The binder, a nanobody, covers a patch where a helix lies beside strands and loops on its target, a DUF1330 domain-containing protein from Actinomycetota.

Target: MATLVVLSTPRVGEEEALQTYVQQVMPLLVGAGGTVVKRVGITDVVAGSPGPGFVFVMDFEKVTTIQDVFRSPAYAALIPVRDRGFERMEILITEDLPSTGG

Starting binder: QVQLQESGGGLVQAGGSLRLSCAASGSISGIYGMGWYRQAPGKQRELVAHSISEGGTLYADSVKGRFTISRDNAKNTVYLQMNSLKPEDTAVYYCNARKEISIMASIDYWGQGTQVTVSS

In silico complex, binder last:
Amino acid sequence: MATLVVLSTPRVGEEEALQTYVQQVMPLLVGAGGTVVKRVGITDVVAGSPGPGFVFVMDFEKVTTIQDVFRSPAYAALIPVRDRGFERMEILITEDLPSTGG
Amino acid sequence: QVQLQESGGGLVQAGGSLRLSCAASGSISGIYGMGWYRQAPGKQRELVAHSISEGGTLYADSVKGRFTISRDNAKNTVYLQMNSLKPEDTAVYYCNARKEISIMASIDYWGQGTQVTVSS
């Protein structure tokens, strides 16, 4: 099981580009078998650098599934509109840690 | 776009009260929270109170028991009743609305700010 975590801050005044990116990237992620598990807006930063505006979490079968989406030509075509729509975006690919009881 | 119109600020003596209002207009579908932040000169903007549709309300510790947030969803308006005002409450108060604009994005909209000045 693998988890995609995206931390992002929208760019002010670029809502159309932001919406275009999301409308086009979501079919790629869902088509690869991703499932949305959490969407949260950040209200306060208790410690650390100024954080992103929101957190978006999807689960996938395995890490390589996520990697293949982001390495695809279809995704590469979205990078210009992503960068126009978002001031900041951190895209993190994670996997479950082993059980300590094993 | 969402437009936020604040009103109710002004000058008041310590111990007094003010009521702030903020009405949202424009593309208001998808607003899921409204509230108030404040910024004093030389300080970072800080949360005062916020109301989320399915949650509760959040208050800064410094205003609990003195300030009350309320919402009129039919009018897309949020209110802040400020009682027992202190000089340290002096700041520009900003209305905030949080709107979901897609499954993967939300955006904060801000009002122009209204000055609250509390004198002794």
């Amino acid at each position: 099981m693998a988890t995609l975590v995206v931390l992002s801050t929208p760019r002010v005044g670029e809502e159309e580009a932001l919406q275009t990116y999301v409308q086009q990237v979501m079919p790629l992620l869902v088509g690869a078998g991703g499932t949305v598990v959490k969407r949260v807006g950040i209200t306060d930063v208790v410690a650390g650098s100024p954080g992103p505006g929101f957190v978006f979490v999807m689960d996938f079968e395995k890490v390589t599934t996520i990697q293949d989406v982001f390495r695809s030509p279809a995704y590469a075509a979205l990078i210009p509109v992503r960068d126009r729509g978002f001031e900041r975006m951190e895209i993190l690919i994670t996997e479950d840690l082993p059980s300590t009881g094993g | 776009q969402v437009q936020l119109q604040e009103s109710g600020g002004g000058l008041v003596q310590a111990g007094g009260s003010l009521r702030l209002s903020c009405a949202a207009s424009g593309s208001i579908s998808g607003i899921y929270g409204m509230g108030w932040y404040r910024q004093a000169p030389g300080k970072q903007r800080e949360l005062v109170a916020h109301s989320i549709s399915e949650g509760g309300t959040l208050y800064a510790d410094s205003v609990k028991g003195r300030f009350t947030i309320s919402r009129d969803n039919a009018k897309n308006t949020v209110y802040l009743q400020m009682n027992s005002l202190k000089p340290e409450d002096t700041a520009v108060y900003y209305c905030n609305a949080r709107k979901e604009i897609s499954i993967m994005a939300s955006i904060d909209y801000w009002g122009q700010g209204t000055q609250v000045t509390v004198s002794s």

All structures and outcomes here are a model's predictions, unverified by experiment. Numbering is sequential along each chain, not by an antibody scheme. Swaps always name binder residues, and each variant is built on and compared with the incumbent, the best design so far.

Q: In CDR3, E100 forms a salt bridge with target R39, and S102 touches target V22. Would you expect E100P with S102L to destabilise the complex?

A: Yes, it is likely destabilised, and no reliable pose emerges. Proline cannot form the salt bridge, though leucine's bulk may also matter.

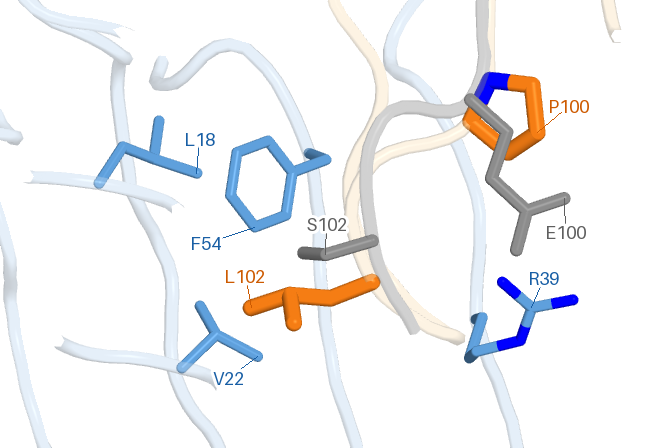
E100P and S102L overlaid on the earlier pose near target L18, V22 and R39, with old side chains gray, new ones orange and target residues blue. Here and below, any dashes link polar atoms that lie close in one sampled model; the text goes by what most predictions agree on, which may be fewer bonds.

Q: S102 and A105 rest against the target helix at V22 and L18 respectively. Can you assess whether S102Y with A105Y damages binding?

A: It does; predicted binding suffers. The model cannot place this variant confidently, perhaps because two rings crowd the helix.

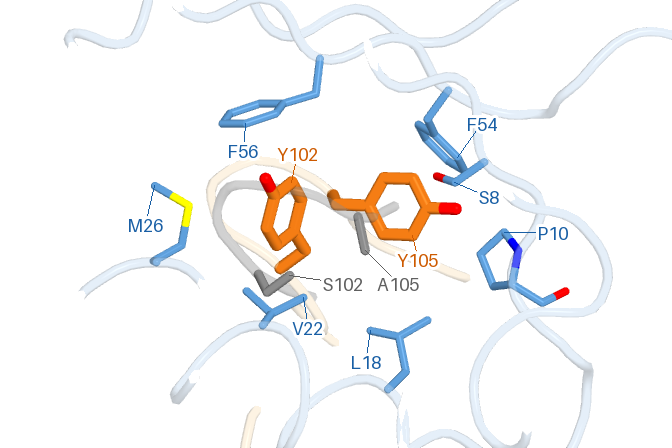
S102Y and A105Y near target L18, V22 and F54.

Q: I101 and A105 both touch target L18, and I101 makes a backbone hydrogen bond with Q19. Is I101Q with A105F tolerated without loss of affinity?

A: No, predicted affinity falls, and the pose is uncertain. Glutamine may suit the greasy L18 poorly, or phenylalanine may not fit.

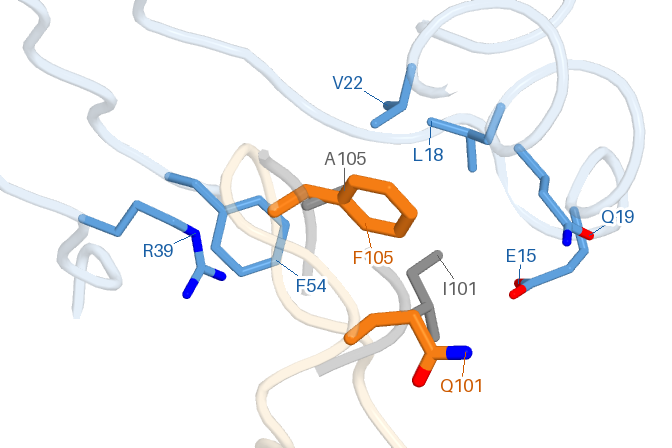
I101Q and A105F near target L18, Q19 and V22.

Q: A105 touches target L18, while S106 only grazes P10 and F54. Is my colleague right that A105I with S106W binds more poorly than the incumbent?

A: Yes, the prediction agrees. No dependable pose results; both swaps add bulk where room may be scarce.

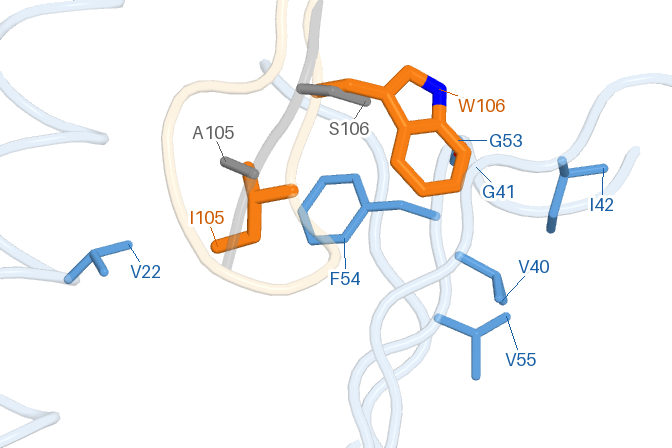
A105I and S106W overlaid on the earlier pose near target V22 and F54.

Q: I103 touches target M26 and makes a backbone hydrogen bond with R39; M104 lies against V22 and F56. Would you expect I103W with M104Y to destabilise the complex?

A: Yes, destabilisation is likely, with no clear docking position. Rigid rings may fit between helix and strands less readily than aliphatic chains.

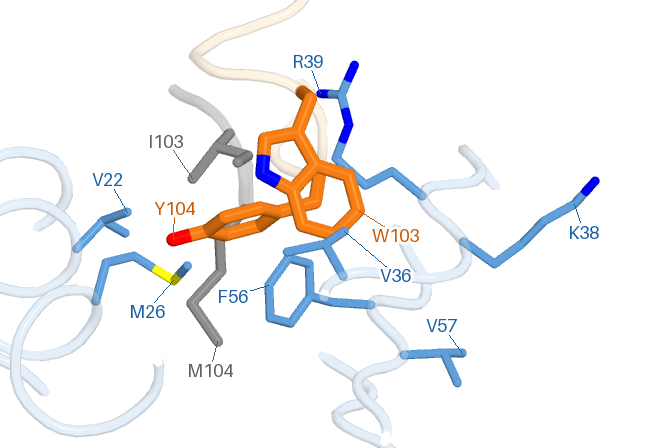
I103W and M104Y overlaid on the earlier pose near target M26, R39 and F56.

Q: R98 leans on target T43, and S106 brushes P10 and F54. Does R98Y with S106E damage binding?

A: It does; modelled binding weakens and the placement is doubtful. Losing arginine's reach or putting an acid beside nonpolar residues could each be responsible.

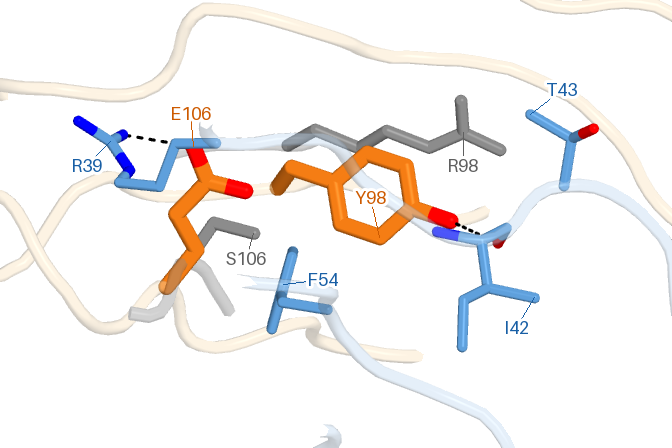
R98Y and S106E near target T43 and F54.

Q: I101 meets the target helix at L18 and, through a backbone hydrogen bond, Q19. Is I101L tolerated?

A: Yes, predicted affinity is about unchanged. Leucine keeps both contacts and adds target E15, while binder I107 gains V12. Similar size and greasiness probably make the isomers interchangeable. The incumbent keeps I101.

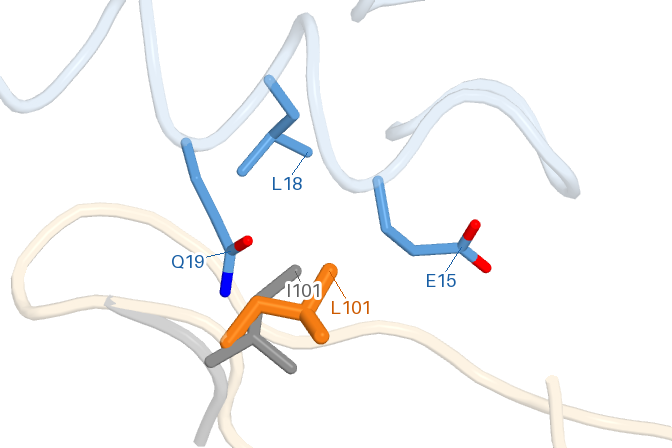
I101L beside target E15, L18 and Q19.

Q: I103 contacts target M26 and R39, while S106 skims P10 and F54. My colleague thinks I103L with S106W binds more poorly; do you agree?

A: Yes, weaker binding is predicted, without a trustworthy pose. Both variants carrying S106W lose ground, suggesting crowding, but neither isolates it.

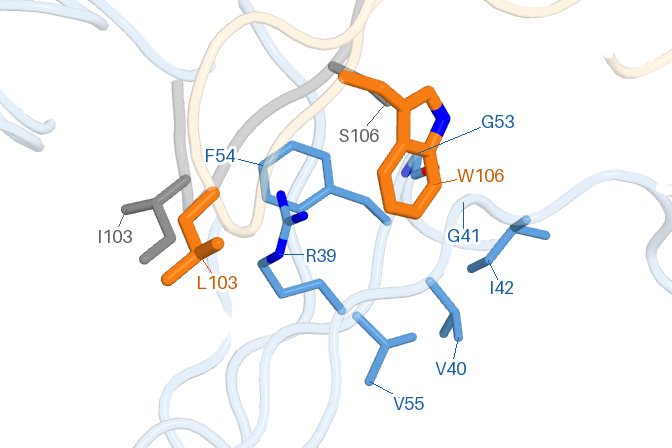
I103L and S106W overlaid on the earlier pose near target R39 and F54.

Q: I103 sits against target M26 and R39, and Y109 hydrogen-bonds to E15. Would you expect I103M with Y109F to destabilise the complex?

A: Yes, stability likely drops, and the pose is unresolved. Phenylalanine lacks the hydroxyl for bonding to E15, though methionine may contribute.

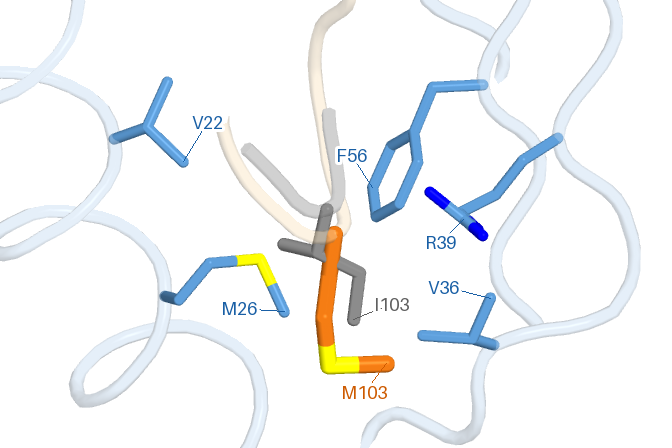
I103M near target M26, R39 and F56.

Q: M104 nestles against target V22 and F56. Can you assess whether M104P damages binding?

A: It does; computed binding suffers and no convincing pose remains. Proline probably cannot reach this hydrophobic patch, and may also distort the loop.

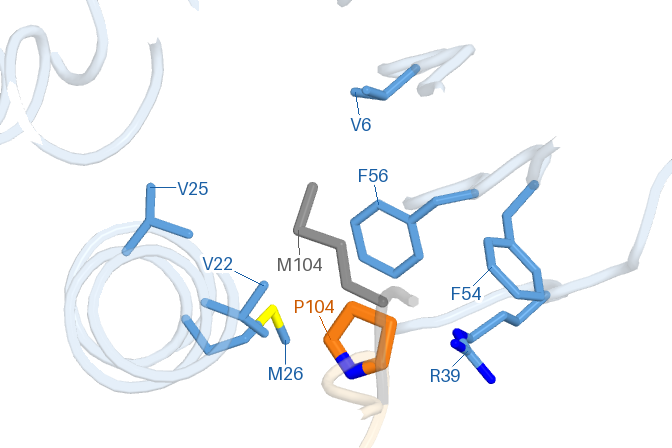
M104P near target V22, M26 and F56.

Q: S102 touches target V22, and I107 rests on P10 and E15. Is S102E with I107L tolerated?

A: No, affinity is predicted to fall, and the docking is uncertain. A long, charged side chain may sit badly against V22, or leucine's different branching may matter.

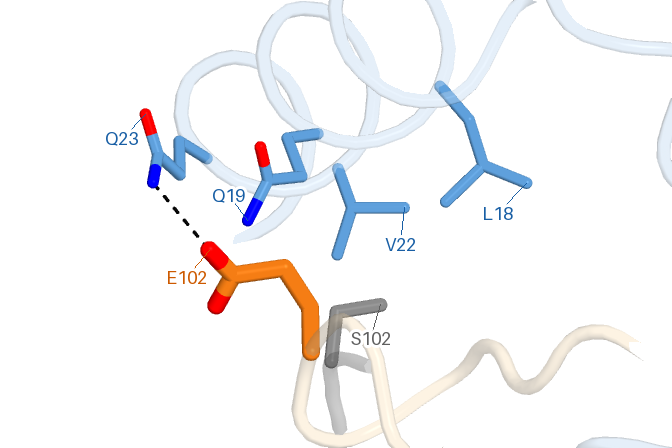
S102E beside target Q19, V22 and Q23.

Q: I103 contacts target M26 and R39; Y109 hydrogen-bonds to E15. Is it true, as my colleague thinks, that I103L with Y109E binds more poorly?

A: Yes, according to the model, which finds no secure pose. Glutamate could repel E15, although I103L may share the cost.

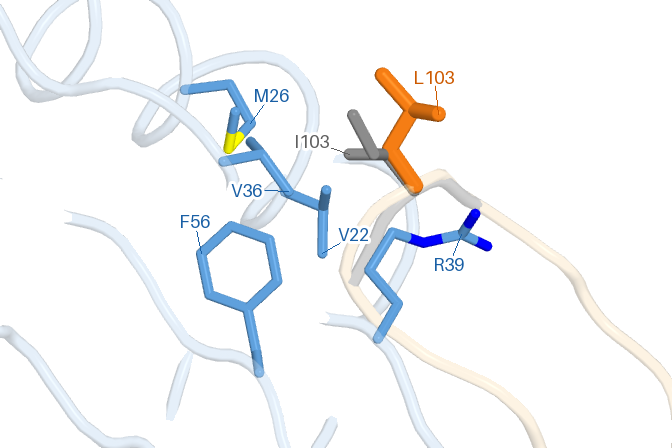
I103L near target M26, R39 and F56.

Q: In CDR2, neither H50 nor I52 touches the target consistently. Would you expect H50R with I52R to destabilise the complex?

A: No, it is likely stabilised by a large margin, and this variant becomes the incumbent. R50 reaches target T43, while R52 makes no steady contact. Binder framework residues Y37 and L47 now meet T43 and D44 respectively, and R98 moves from T43 to G41. Arginine's length and charge may suit this loop with its acidic D44, though the pair alone cannot apportion credit.

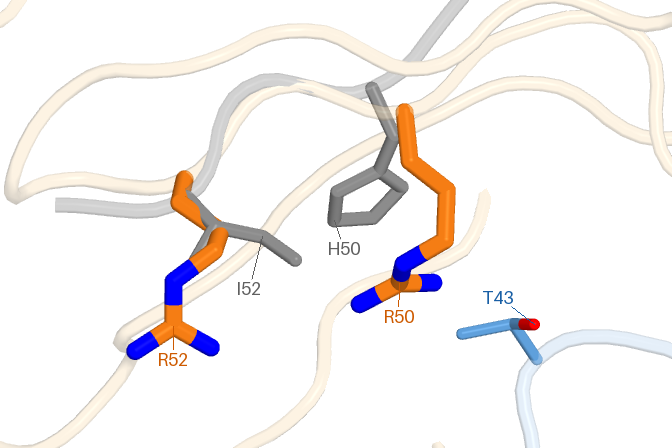
H50R and I52R with target T43.

Q: S102 still lies against target V22. Does S102A damage binding?

A: It doesn't; predicted binding improves, and this variant, retaining both arginines, becomes the incumbent. A102 touches target Q19. Binder Q44, L47 and R98 gain hydrogen bonds involving backbone atoms with target G48, D44 and G41 respectively. Meanwhile, I101 loses its bond to Q19, and I103 leaves M26 and R39. Dropping the hydroxyl may let the binder settle more snugly, consistent with the losses among variants carrying larger residues here.

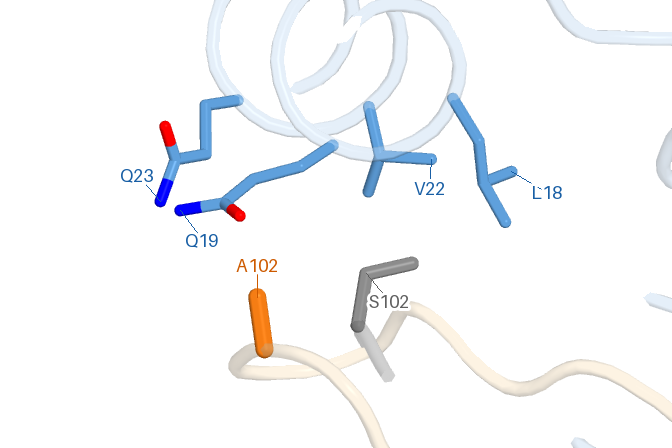
S102A beside target L18, Q19 and V22.

Q: R50 touches target T43. R98 hydrogen-bonds to the backbone of G41 and I42 and lies against G41 and F54. Is R50H with R98K tolerated?

A: No, predicted affinity falls sharply. H50 still touches T43, but K98 keeps only the I42 bond, and binder Y37, Q44 and L47 lose contacts with the target loop. New CDR3 contacts with V22, R39 and F54 evidently fail to compensate. Lysine keeps the charge but lacks arginine's forked hydrogen-bonding tip, which may explain part of the loss.

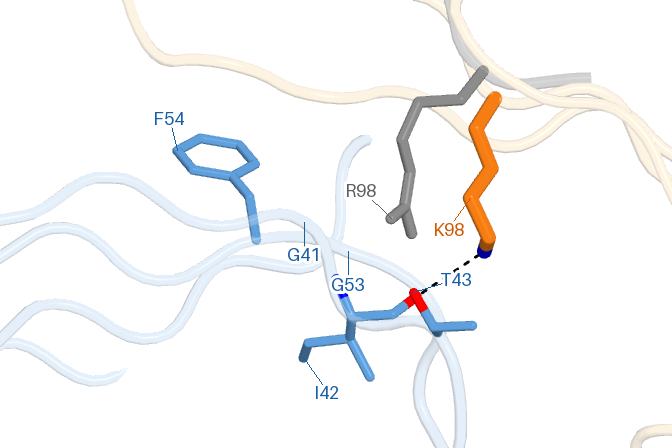
R98K near target G41, I42 and F54.

Q: R50 rests on target T43, and S106 now on F54. My colleague expects R50H with S106A to bind more poorly; what is your opinion?

A: The model agrees, by a wide margin. A106 keeps F54, but H50 loses steady contact and the pose shifts. The same framework contacts disappear, while contacts resembling the starting design's return. The shared R50H is the likelier cause.

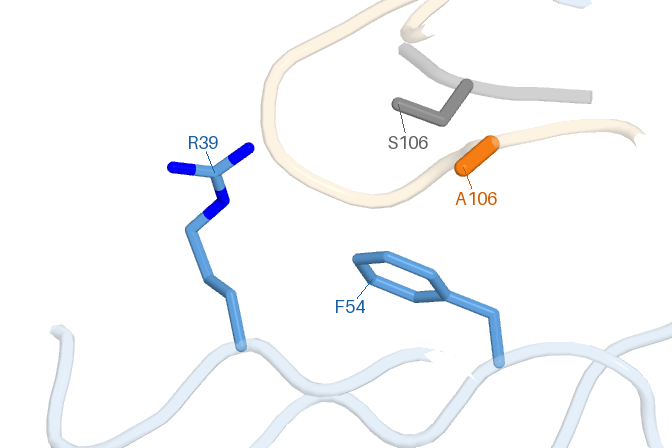
S106A near target R39 and F54.

Q: A105 now touches target V22. Would you expect A105I to destabilise the complex?

A: Yes, it is likely destabilised. Isoleucine touches both L18 and V22, but binder Q1 and I107 lose target E15, and R98 loses its bond to G41. Extra bulk probably nudges the binder away, which would fit the earlier variants with large residues here.

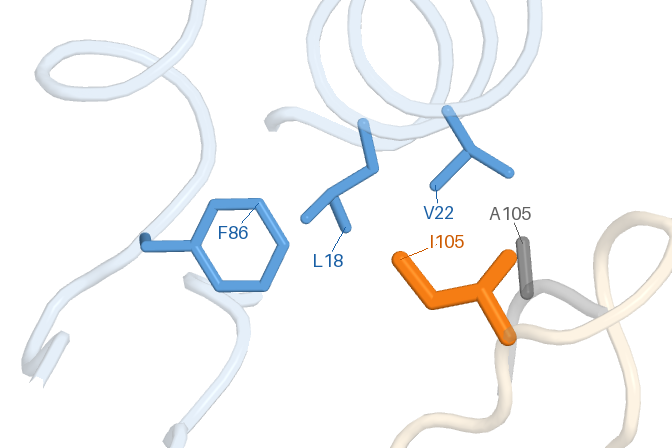
A105I near target L18, V22 and F86.

Q: R98 bonds to the target backbone at G41 and I42 and leans on F54. Can you assess whether R98H damages binding?

A: It does; predicted binding suffers greatly, and no credible pose is found. Histidine is probably too short to bridge both backbone sites, and tyrosine and lysine would also lack arginine's bonding geometry.

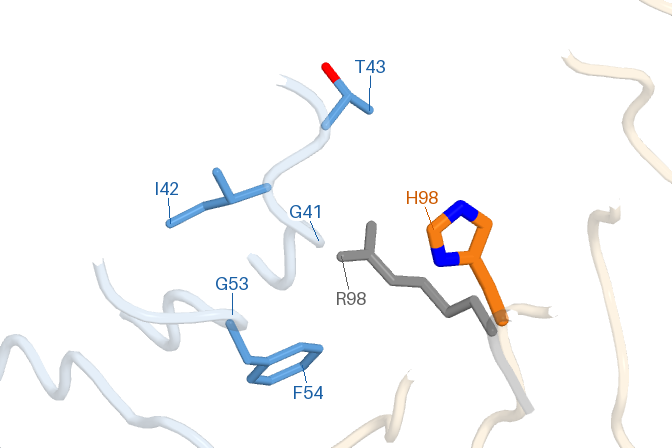
R98H near target G41, I42 and F54.

Q: R50 lies against target T43. Is R50H alone tolerated?

A: No, the predicted loss of affinity is large, and the pose becomes unreliable. R52 cannot compensate, so R50 probably helps seat the framework against the target loop. R52's own contribution remains untested.

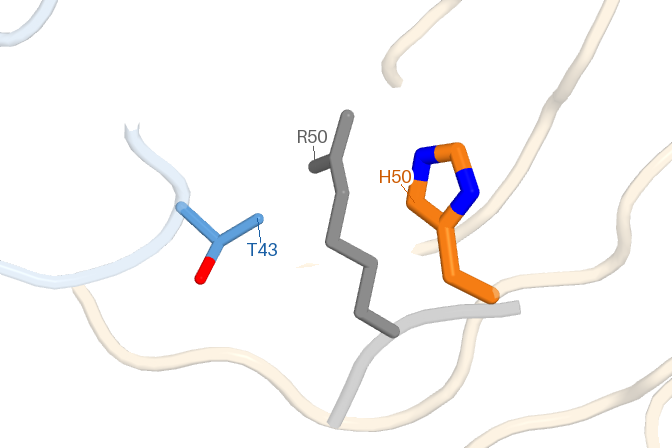
R50H with target T43.

The best design overall carries H50R, I52R and S102A. It is predicted to bind far better than the starting binder, with a confidently modelled interface.

Final binder: QVQLQESGGGLVQAGGSLRLSCAASGSISGIYGMGWYRQAPGKQRELVARSRSEGGTLYADSVKGRFTISRDNAKNTVYLQMNSLKPEDTAVYYCNARKEIAIMASIDYWGQGTQVTVSS

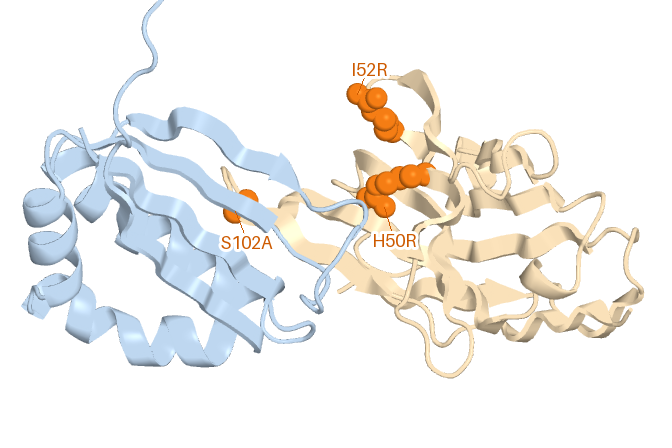
The final complex, with the target pale blue, the binder pale orange and side chains that differ from the start as orange spheres.

The predictions favor a binder that holds two regions of this target. Along the stretch from G41 to G48, they favor arginine at binder 98 for backbone hydrogen bonds and arginine at 50 against T43, supported by framework Y37, Q44 and L47. Across the helix and neighbouring strands, they favor a long, flexible hydrophobic residue at 104, where methionine reaches target M26, V36, R39 and F56. Isoleucine or leucine suits 101, and alanine suits 102 and 105. I107 beside target P10, Y109 bonding to E15 and a small residue at 106 also seem worth keeping, though none is tested alone.

The predictions argue against histidine at 50 or 98, proline at 104 and added bulk at 105, and less firmly against large residues at 102 or 106. A swap that gains a local contact can still lower predicted affinity if it loosens the hold elsewhere.